An exposed β-strand edge beside a helix poses a twofold chemical problem. The strand offers backbone hydrogen bonds that a partner must meet in register, while the neighbouring side chains, some oily and some charged, need company that makes up for the water they lose. Here that site belongs to the GlcG protein from Desulfovibrionaceae, and the partner is a 64-residue minibinder. All structures and binding outcomes below come from computation, and none is measured.

Target sequence: MHQTLPASNLLDLMGKVENEAGQGPPVCVAVVNASGKLAAFWGMDGTPDRVVTIAQNKAYTAMRMGTSTKAFRERLQREQLAASDFCDTSLTPLEGGIPLMGVNGRCIGGLGVSGRKTSDDHDLAVRLTDILQRALAD

Starting binder: EVFIRAEIDSDPDSGLRRLFSRLRRIVKSSDNDVVFIFHVRRTKNKLILTVDLRFRRRRKRRKR

Predicted structure:
Amino acid sequence: MHQTLPASNLLDLMGKVENEAGQGPPVCVAVVNASGKLAAFWGMDGTPDRVVTIAQNKAYTAMRMGTSTKAFRERLQREQLAASDFCDTSLTPLEGGIPLMGVNGRCIGGLGVSGRKTSDDHDLAVRLTDILQRALAD
Amino acid sequence: EVFIRAEIDSDPDSGLRRLFSRLRRIVKSSDNDVVFIFHVRRTKNKLILTVDLRFRRRRKRRKR
Repeated sequence: MHQTLPASNLLDLMGKVENEAGQGPPVCVAVVNASGKLAAFWGMDGTPDRVVTIAQNKAYTAMRMGTSTKAFRERLQREQLAASDFCDTSLTPLEGGIPLMGVNGRCIGGLGVSGRKTSDDHDLAVRLTDILQRALAD
Repeated sequence: EVFIRAEIDSDPDSGLRRLFSRLRRIVKSSDNDVVFIFHVRRTKNKLILTVDLRFRRRRKRRKR
């Protein structure tokens, strides 16, 4: 494993979540590292417990698949597969997960957003990931 | 494991800045990987944050 997610970059990202989320339903944001372990989490009050789990699973799925969870869902539809066919119960095709890519193109983690409609979760996840990706690039 | 609770009122930008400066110092002083878990509640005139910092010992995945 060459590149990791620096704690300082994750902390700075967490400080951006309130502003980027703006007005709207509360969300949870999860970041996992390349080992699939939680590295950072931002949970707004008012989200049901399932939203916490879903945000983490979106981050995990994006890391494991190396693609957005939106792209994973589209693949499942196109290939007539179910997420269970991948033999990992933590995988979710719900939009809102974005992979985190290192400078060499390797997937170094994933970011997941849950708590709004899935297209809004996806858009927020893209914005947060762009912030983090720019910080990682120097 | 470290728990920090912050209530940020009348000057939320300043309060968040102080909290995050403290968190950055904790991160810099640690030899371990840090996991950040934030729980955030917004009331009419306060932002209430609970931060759970979980420390994981770094194994020899990187040479010292």

The target's helix supplies A7, L10, L11, D12, M14, G15 and E18, and its strand runs from A39 to M44, flanked by loop residues K37, L38 and D45. The binder lays its second strand along this edge, with F36, F38 and V40 making backbone hydrogen bonds, and rests its helix on the target's helix. Every substitution is in the binder, and each round is compared with the working design, the best so far, which is initially the starting sequence.

How does the V27I variant compare with the working design in affinity for the target?

Prediction: It matches it closely. V27, on the binder's helix, touches target A7, and the longer isoleucine also reaches target L11. Elsewhere, binder R56 loses its hydrogen bond to the backbone of target L38. The extra hydrophobic contact brings no clear net gain, and valine stays.

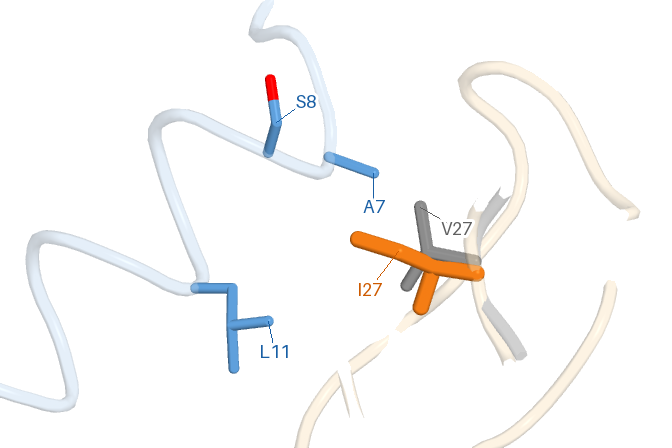
V27I beside target A7, S8 and L11, with the old side chain gray, the new one orange and target residues blue. Here and below, any dashes link polar atoms that lie close in one sampled model; some don't hold up in repeat predictions, and the text doesn't count them.

Does the F20Y substitution tend to improve or spoil binding?

Prediction: It tends to spoil it. F20, also on the binder's helix, lies against target L11, M14 and G15. Tyrosine gains a hydrogen bond to the backbone of G15 but loses contact with M14. That bond may not repay the cost of taking a hydroxyl out of water and disturbing the packing. F20 is kept.

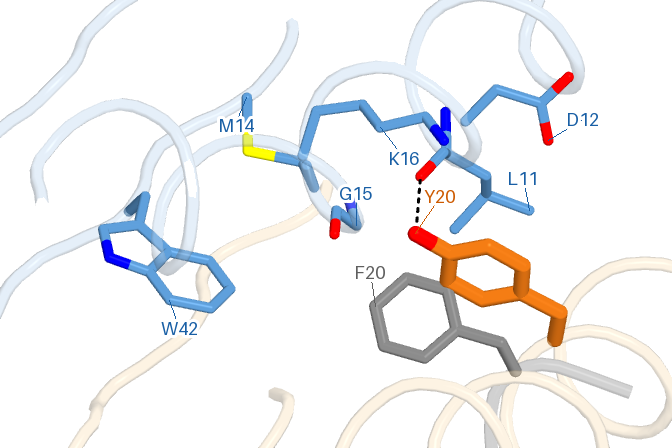
F20Y with target L11, M14, G15 and their neighbours.

Does V35T favour binding or disfavour it?

Prediction: Neither, it seems. V35, on the binder's second strand, rests against target L38 and A39. Threonine has nearly the same branched shape, keeps these contacts and adds a hydrogen bond to the backbone of L38. The new bond probably just offsets the hydroxyl's lost hydration, and the substitution is not carried forward.

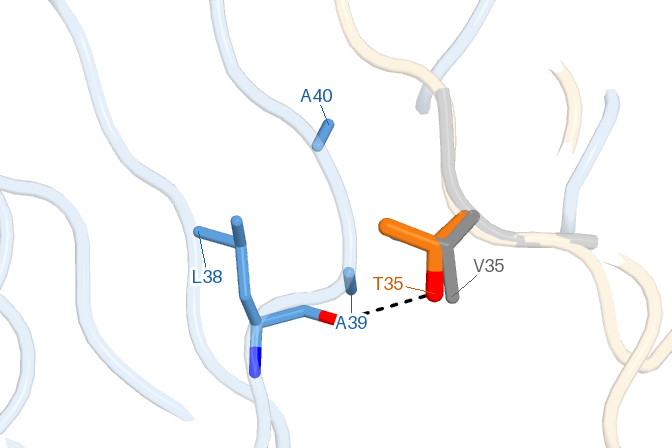
V35T next to target L38, A39 and A40.

How does R41K measure up against the working design?

Prediction: The two are about level. Arginine and lysine at this second-strand position both lie against target D45. Each is long, flexible and positively charged, so they appear interchangeable beside this acidic loop residue. R41 remains.

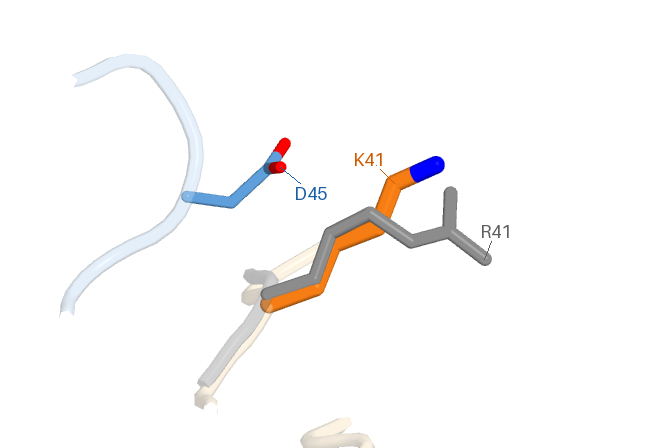
R41K alongside target D45.

Is F36H likely to strengthen or weaken binding?

Prediction: It weakens it severely. F36 sits against target A7, L10 and L11, while its backbone pairs with target A39 and F41. With histidine, no reliable bound arrangement emerges, so there are no new contacts to read. A plausible cause is that the polar ring nitrogens lack partners among these hydrocarbon side chains. The substitution is dropped.

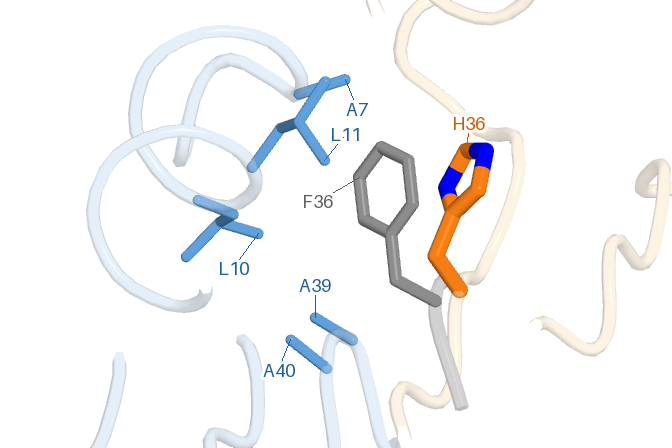
F36H, overlaid on the earlier design's pose, with target A7, L10, L11, A39 and A40.

Does F36L favour binding or disfavour it?

Prediction: It favours it. Leucine keeps the backbone pairing and the contacts with target L10 and L11, and touches target A40 in place of A7. Binder I37 loses contact with target L38, yet the design comes out ahead. A compact, nonpolar side chain seems to fit between the target's helix and strand better than a rigid ring does. F36L enters the working design.

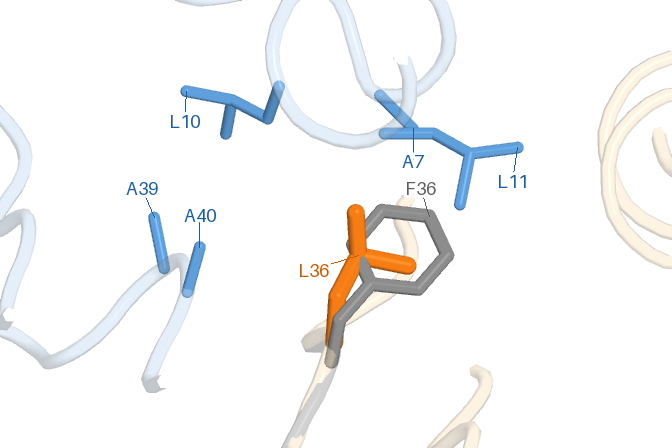
F36L among target A7, L10, L11, A39 and A40.

How does the R56E variant compare in affinity?

Prediction: It is much the same. In the working design, R56 on the binder's third strand only grazes target N33 and L38, and glutamate makes no lasting contact. Tolerance of a charge reversal suggests that this peripheral position contributes little. R56 is retained.

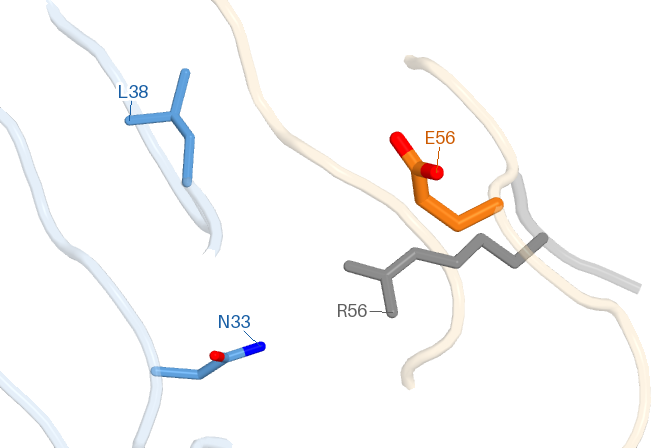
R56E near target N33 and L38.

Does the F38H substitution tend to improve or spoil binding?

Prediction: It spoils it badly. F38, in the middle of the binder's second strand, nestles against target L11, M14 and W42, and its backbone bonds to target F41 and G43. Histidine gives up these interactions and only leans on target F41. The binder shifts: its V34 meets target A39, its V35 moves against target L11 and forms a backbone bond with A39, and its L36 leaves target L10 and L11. The nonpolar ring apparently helps hold the strand in register, and F38 stays.

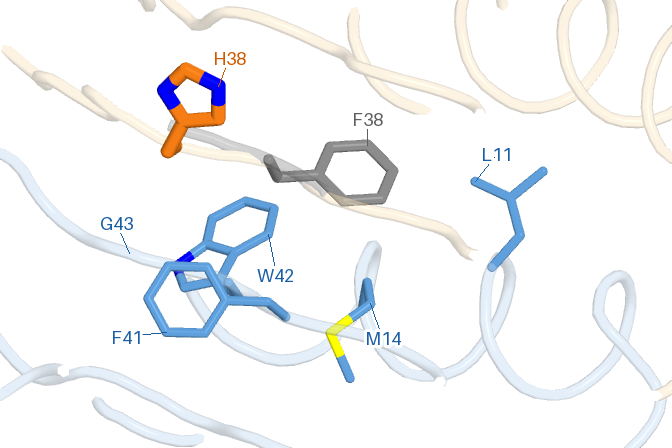
F38H with target L11, M14, F41, W42 and G43.

Taken together, do L36K, F38Y, V40K and R41N favour binding or disfavour it?

Prediction: They strongly disfavour it. All four lie on the pairing strand, where L36 and F38 cover the target's hydrophobic patch, V40 touches target W42 and R41 touches target D45. The variant has no dependable bound structure. Burying a lysine beside target L10 and L11 is a likely problem, but the blame cannot be divided among simultaneous substitutions. None is kept.

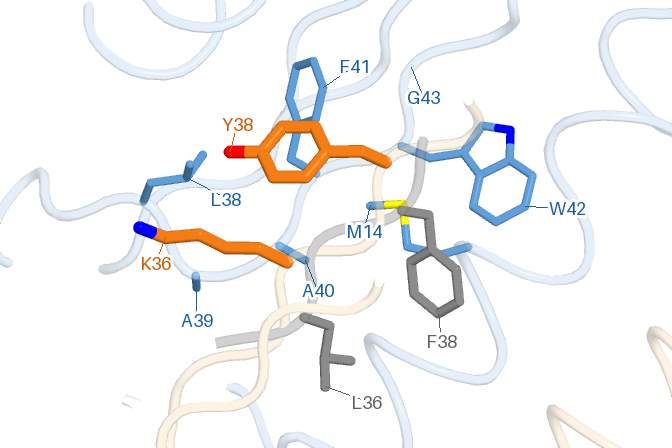
L36K and F38Y with target M14 and the stretch from L38 to G43.

How does a variant carrying F20H, V34I, L47Q and L49A compare with the working design?

Prediction: It falls far short. H20 keeps target L11 and hydrogen-bonds to target D12, but loses the phenylalanine's contacts with target M14 and G15. Position 34 only brushes target A7 and A39 with either side chain. On the binder's third strand, Q47 adds a hydrogen bond to target E18, which leucine merely touched, while A49 no longer reaches target W42. The new polar bonds seem a poor exchange for hydrophobic packing, though no single cause is isolated. The set is discarded.

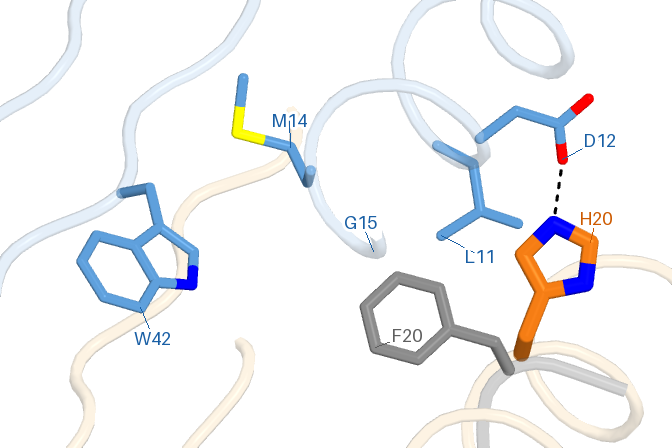
F20H facing target L11, D12, M14, G15 and W42.

Do L23A, L36Q, L47I and R56L together tend to improve or spoil binding?

Prediction: They spoil it greatly. Beforehand, binder L23 and L36 both press on target L11, L47 touches target E18, and R56 sits at the fringe. Afterwards, the complex cannot be modelled with confidence. Shortening residue 23 and making residue 36 polar could both undermine the packing around L11, although their effects are not separated. The working design is unchanged.

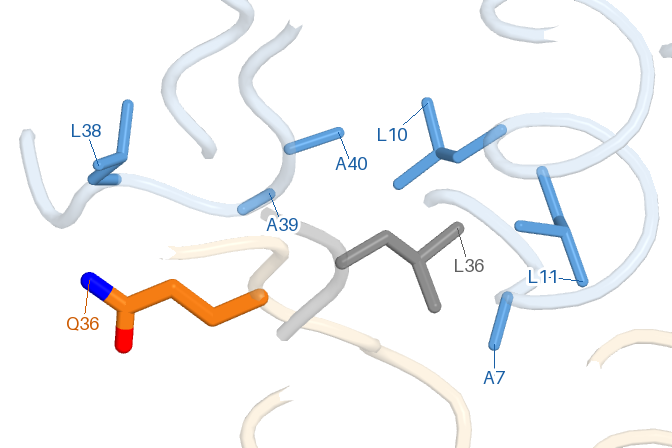
L36Q with target A7, L10, L11, L38, A39 and A40.

Does the combination of L23M, V35D, L36W and R42M favour binding or disfavour it?

Prediction: It disfavours it heavily, and no trustworthy placement of the binder is found. Tryptophan may be too bulky for the space L36 fills, aspartate brings a charge to where V35 meets target L38 and A39, and methionine cannot replace the salt bridge from R42 to target E18. L23M also alters a side chain resting on target L11. Any of these could contribute, and all are set aside.

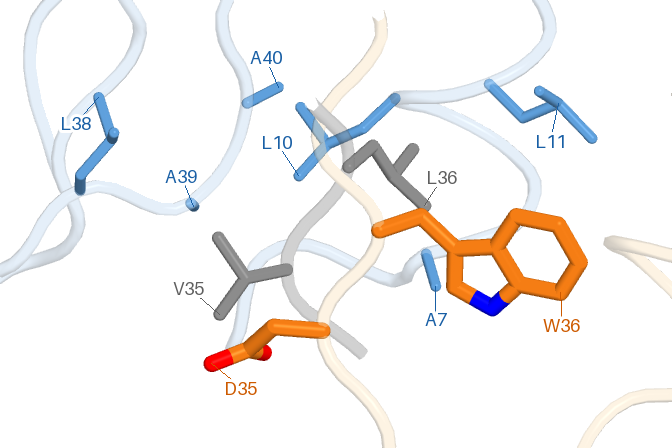
L36W and V35D, overlaid on the earlier design's pose, with target A7, L10, L11, L38, A39 and A40.

Where does L49S stand relative to the working design?

Prediction: Far below it. L49 reaches from the binder's third strand to target W42, and serine loses that contact, as alanine did. Binder I37 regains target L38 without making up the difference. This lone substitution suggests that a sizeable nonpolar side chain is needed here, to cover the tryptophan and perhaps to support the binder's own fold. L49 stays.

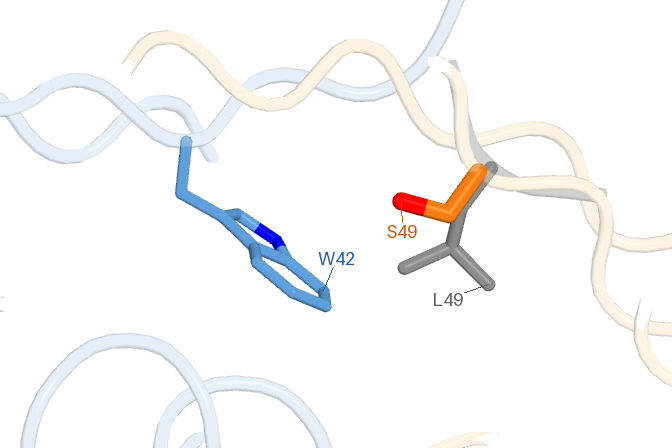
L49S beside target W42.

Are R5I, V27I, D33E and V40Q together likely to improve or spoil binding?

Prediction: They tend to improve it. V40 offers only a contact with target W42 and backbone bonds to target G43 and D45. Glutamine keeps these, hydrogen-bonds to target E18 and W42, and lies against E18 and target M44. Binder E33 reaches target N33 with a hydrogen bond, where aspartate made no steady contact. I27 again adds target L11, and position 5 stays clear of the target. Elsewhere, binder I37 picks up target L38 and R42 settles against target E18, while F20 loses target M14.

Q40 is an appealing explanation, since its amide finds polar partners at the rim of the hydrophobic patch. It is not tested alone, however, and V27I by itself made little difference earlier, so the credit belongs to the group. All four enter the working design.

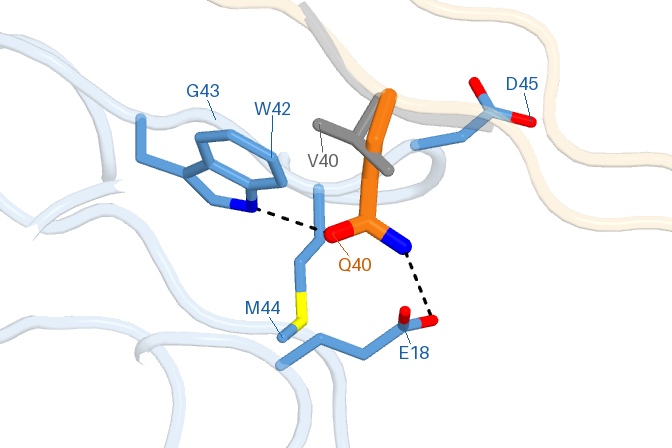
V40Q with target E18, W42, G43, M44 and D45.

Does F3I favour binding or disfavour it?

Prediction: Apparently neither. Position 3, on the binder's first strand, has no persistent contact with the target as either residue, so the exchange leaves the interface little to respond to. F3 is kept.

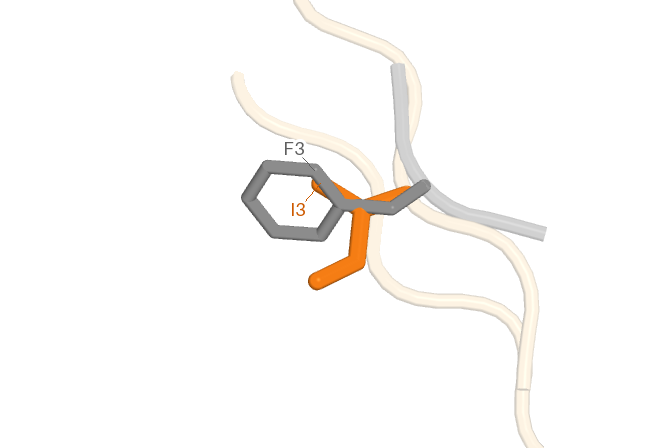
F3I, with no target residue close enough to be drawn.

How does the R18E variant compare with the working design in affinity?

Prediction: It matches it closely. Binder residue 18 is on the helix, but neither arginine nor glutamate there engages the target, which probably explains why the reversed charge matters so little. R18 remains.

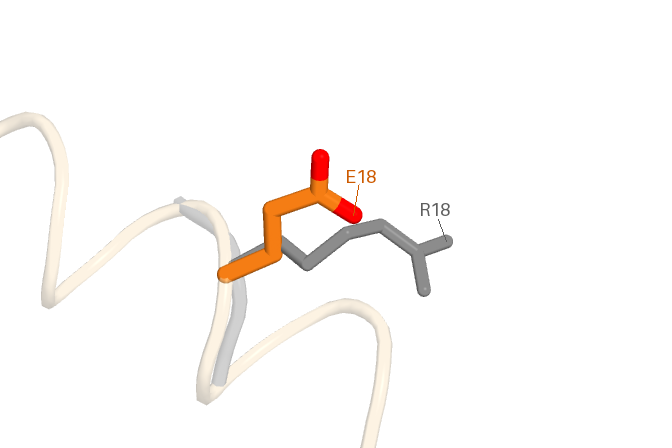
Binder substitution R18E, with no target residue near enough to show.

The best design overall carries R5I, V27I, D33E, F36L and V40Q. Its interface is modelled with confidence, and it is predicted to bind far better than the starting design.

Final binder: EVFIIAEIDSDPDSGLRRLFSRLRRIIKSSDNEVVLIFHQRRTKNKLILTVDLRFRRRRKRRKR

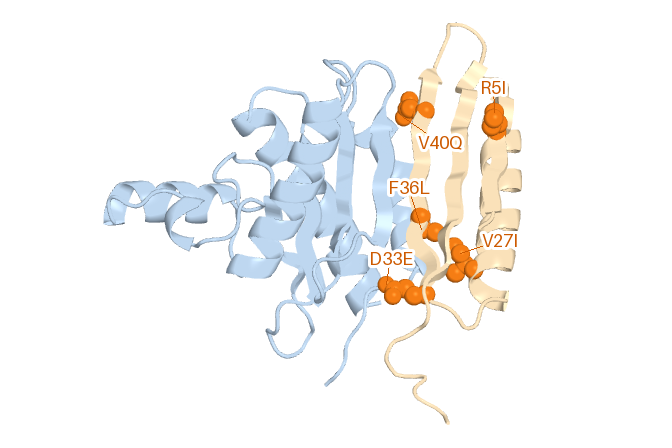
The whole final complex, with the target pale blue, the binder pale orange and the side chains that differ from the start as orange spheres.

For this target, the predictions favour a binder strand whose positions 36, 38 and 40 pair with the target backbone from A39 to D45, with nonpolar side chains covering target L10, L11, M14 and W42. Leucine is the best residue tried at binder position 36, phenylalanine is preferred at 38 and 20, and leucine at 49 supplies a further contact with W42. Binder L23 and I27 complete the packing around target L11.

Polar groups fit best at the rim. The final model places binder Q40 and R42 by target E18, R24 by target D12, and E33 by target N33, although their separate contributions are unknown. Binder positions 3, 18, 27, 35, 41 and 56 tolerate the single substitutions tried there. The predictions argue against polar side chains at 36 or 38, against a small residue at 49, and against trading the hydrophobic packing of F20 for a hydrogen bond.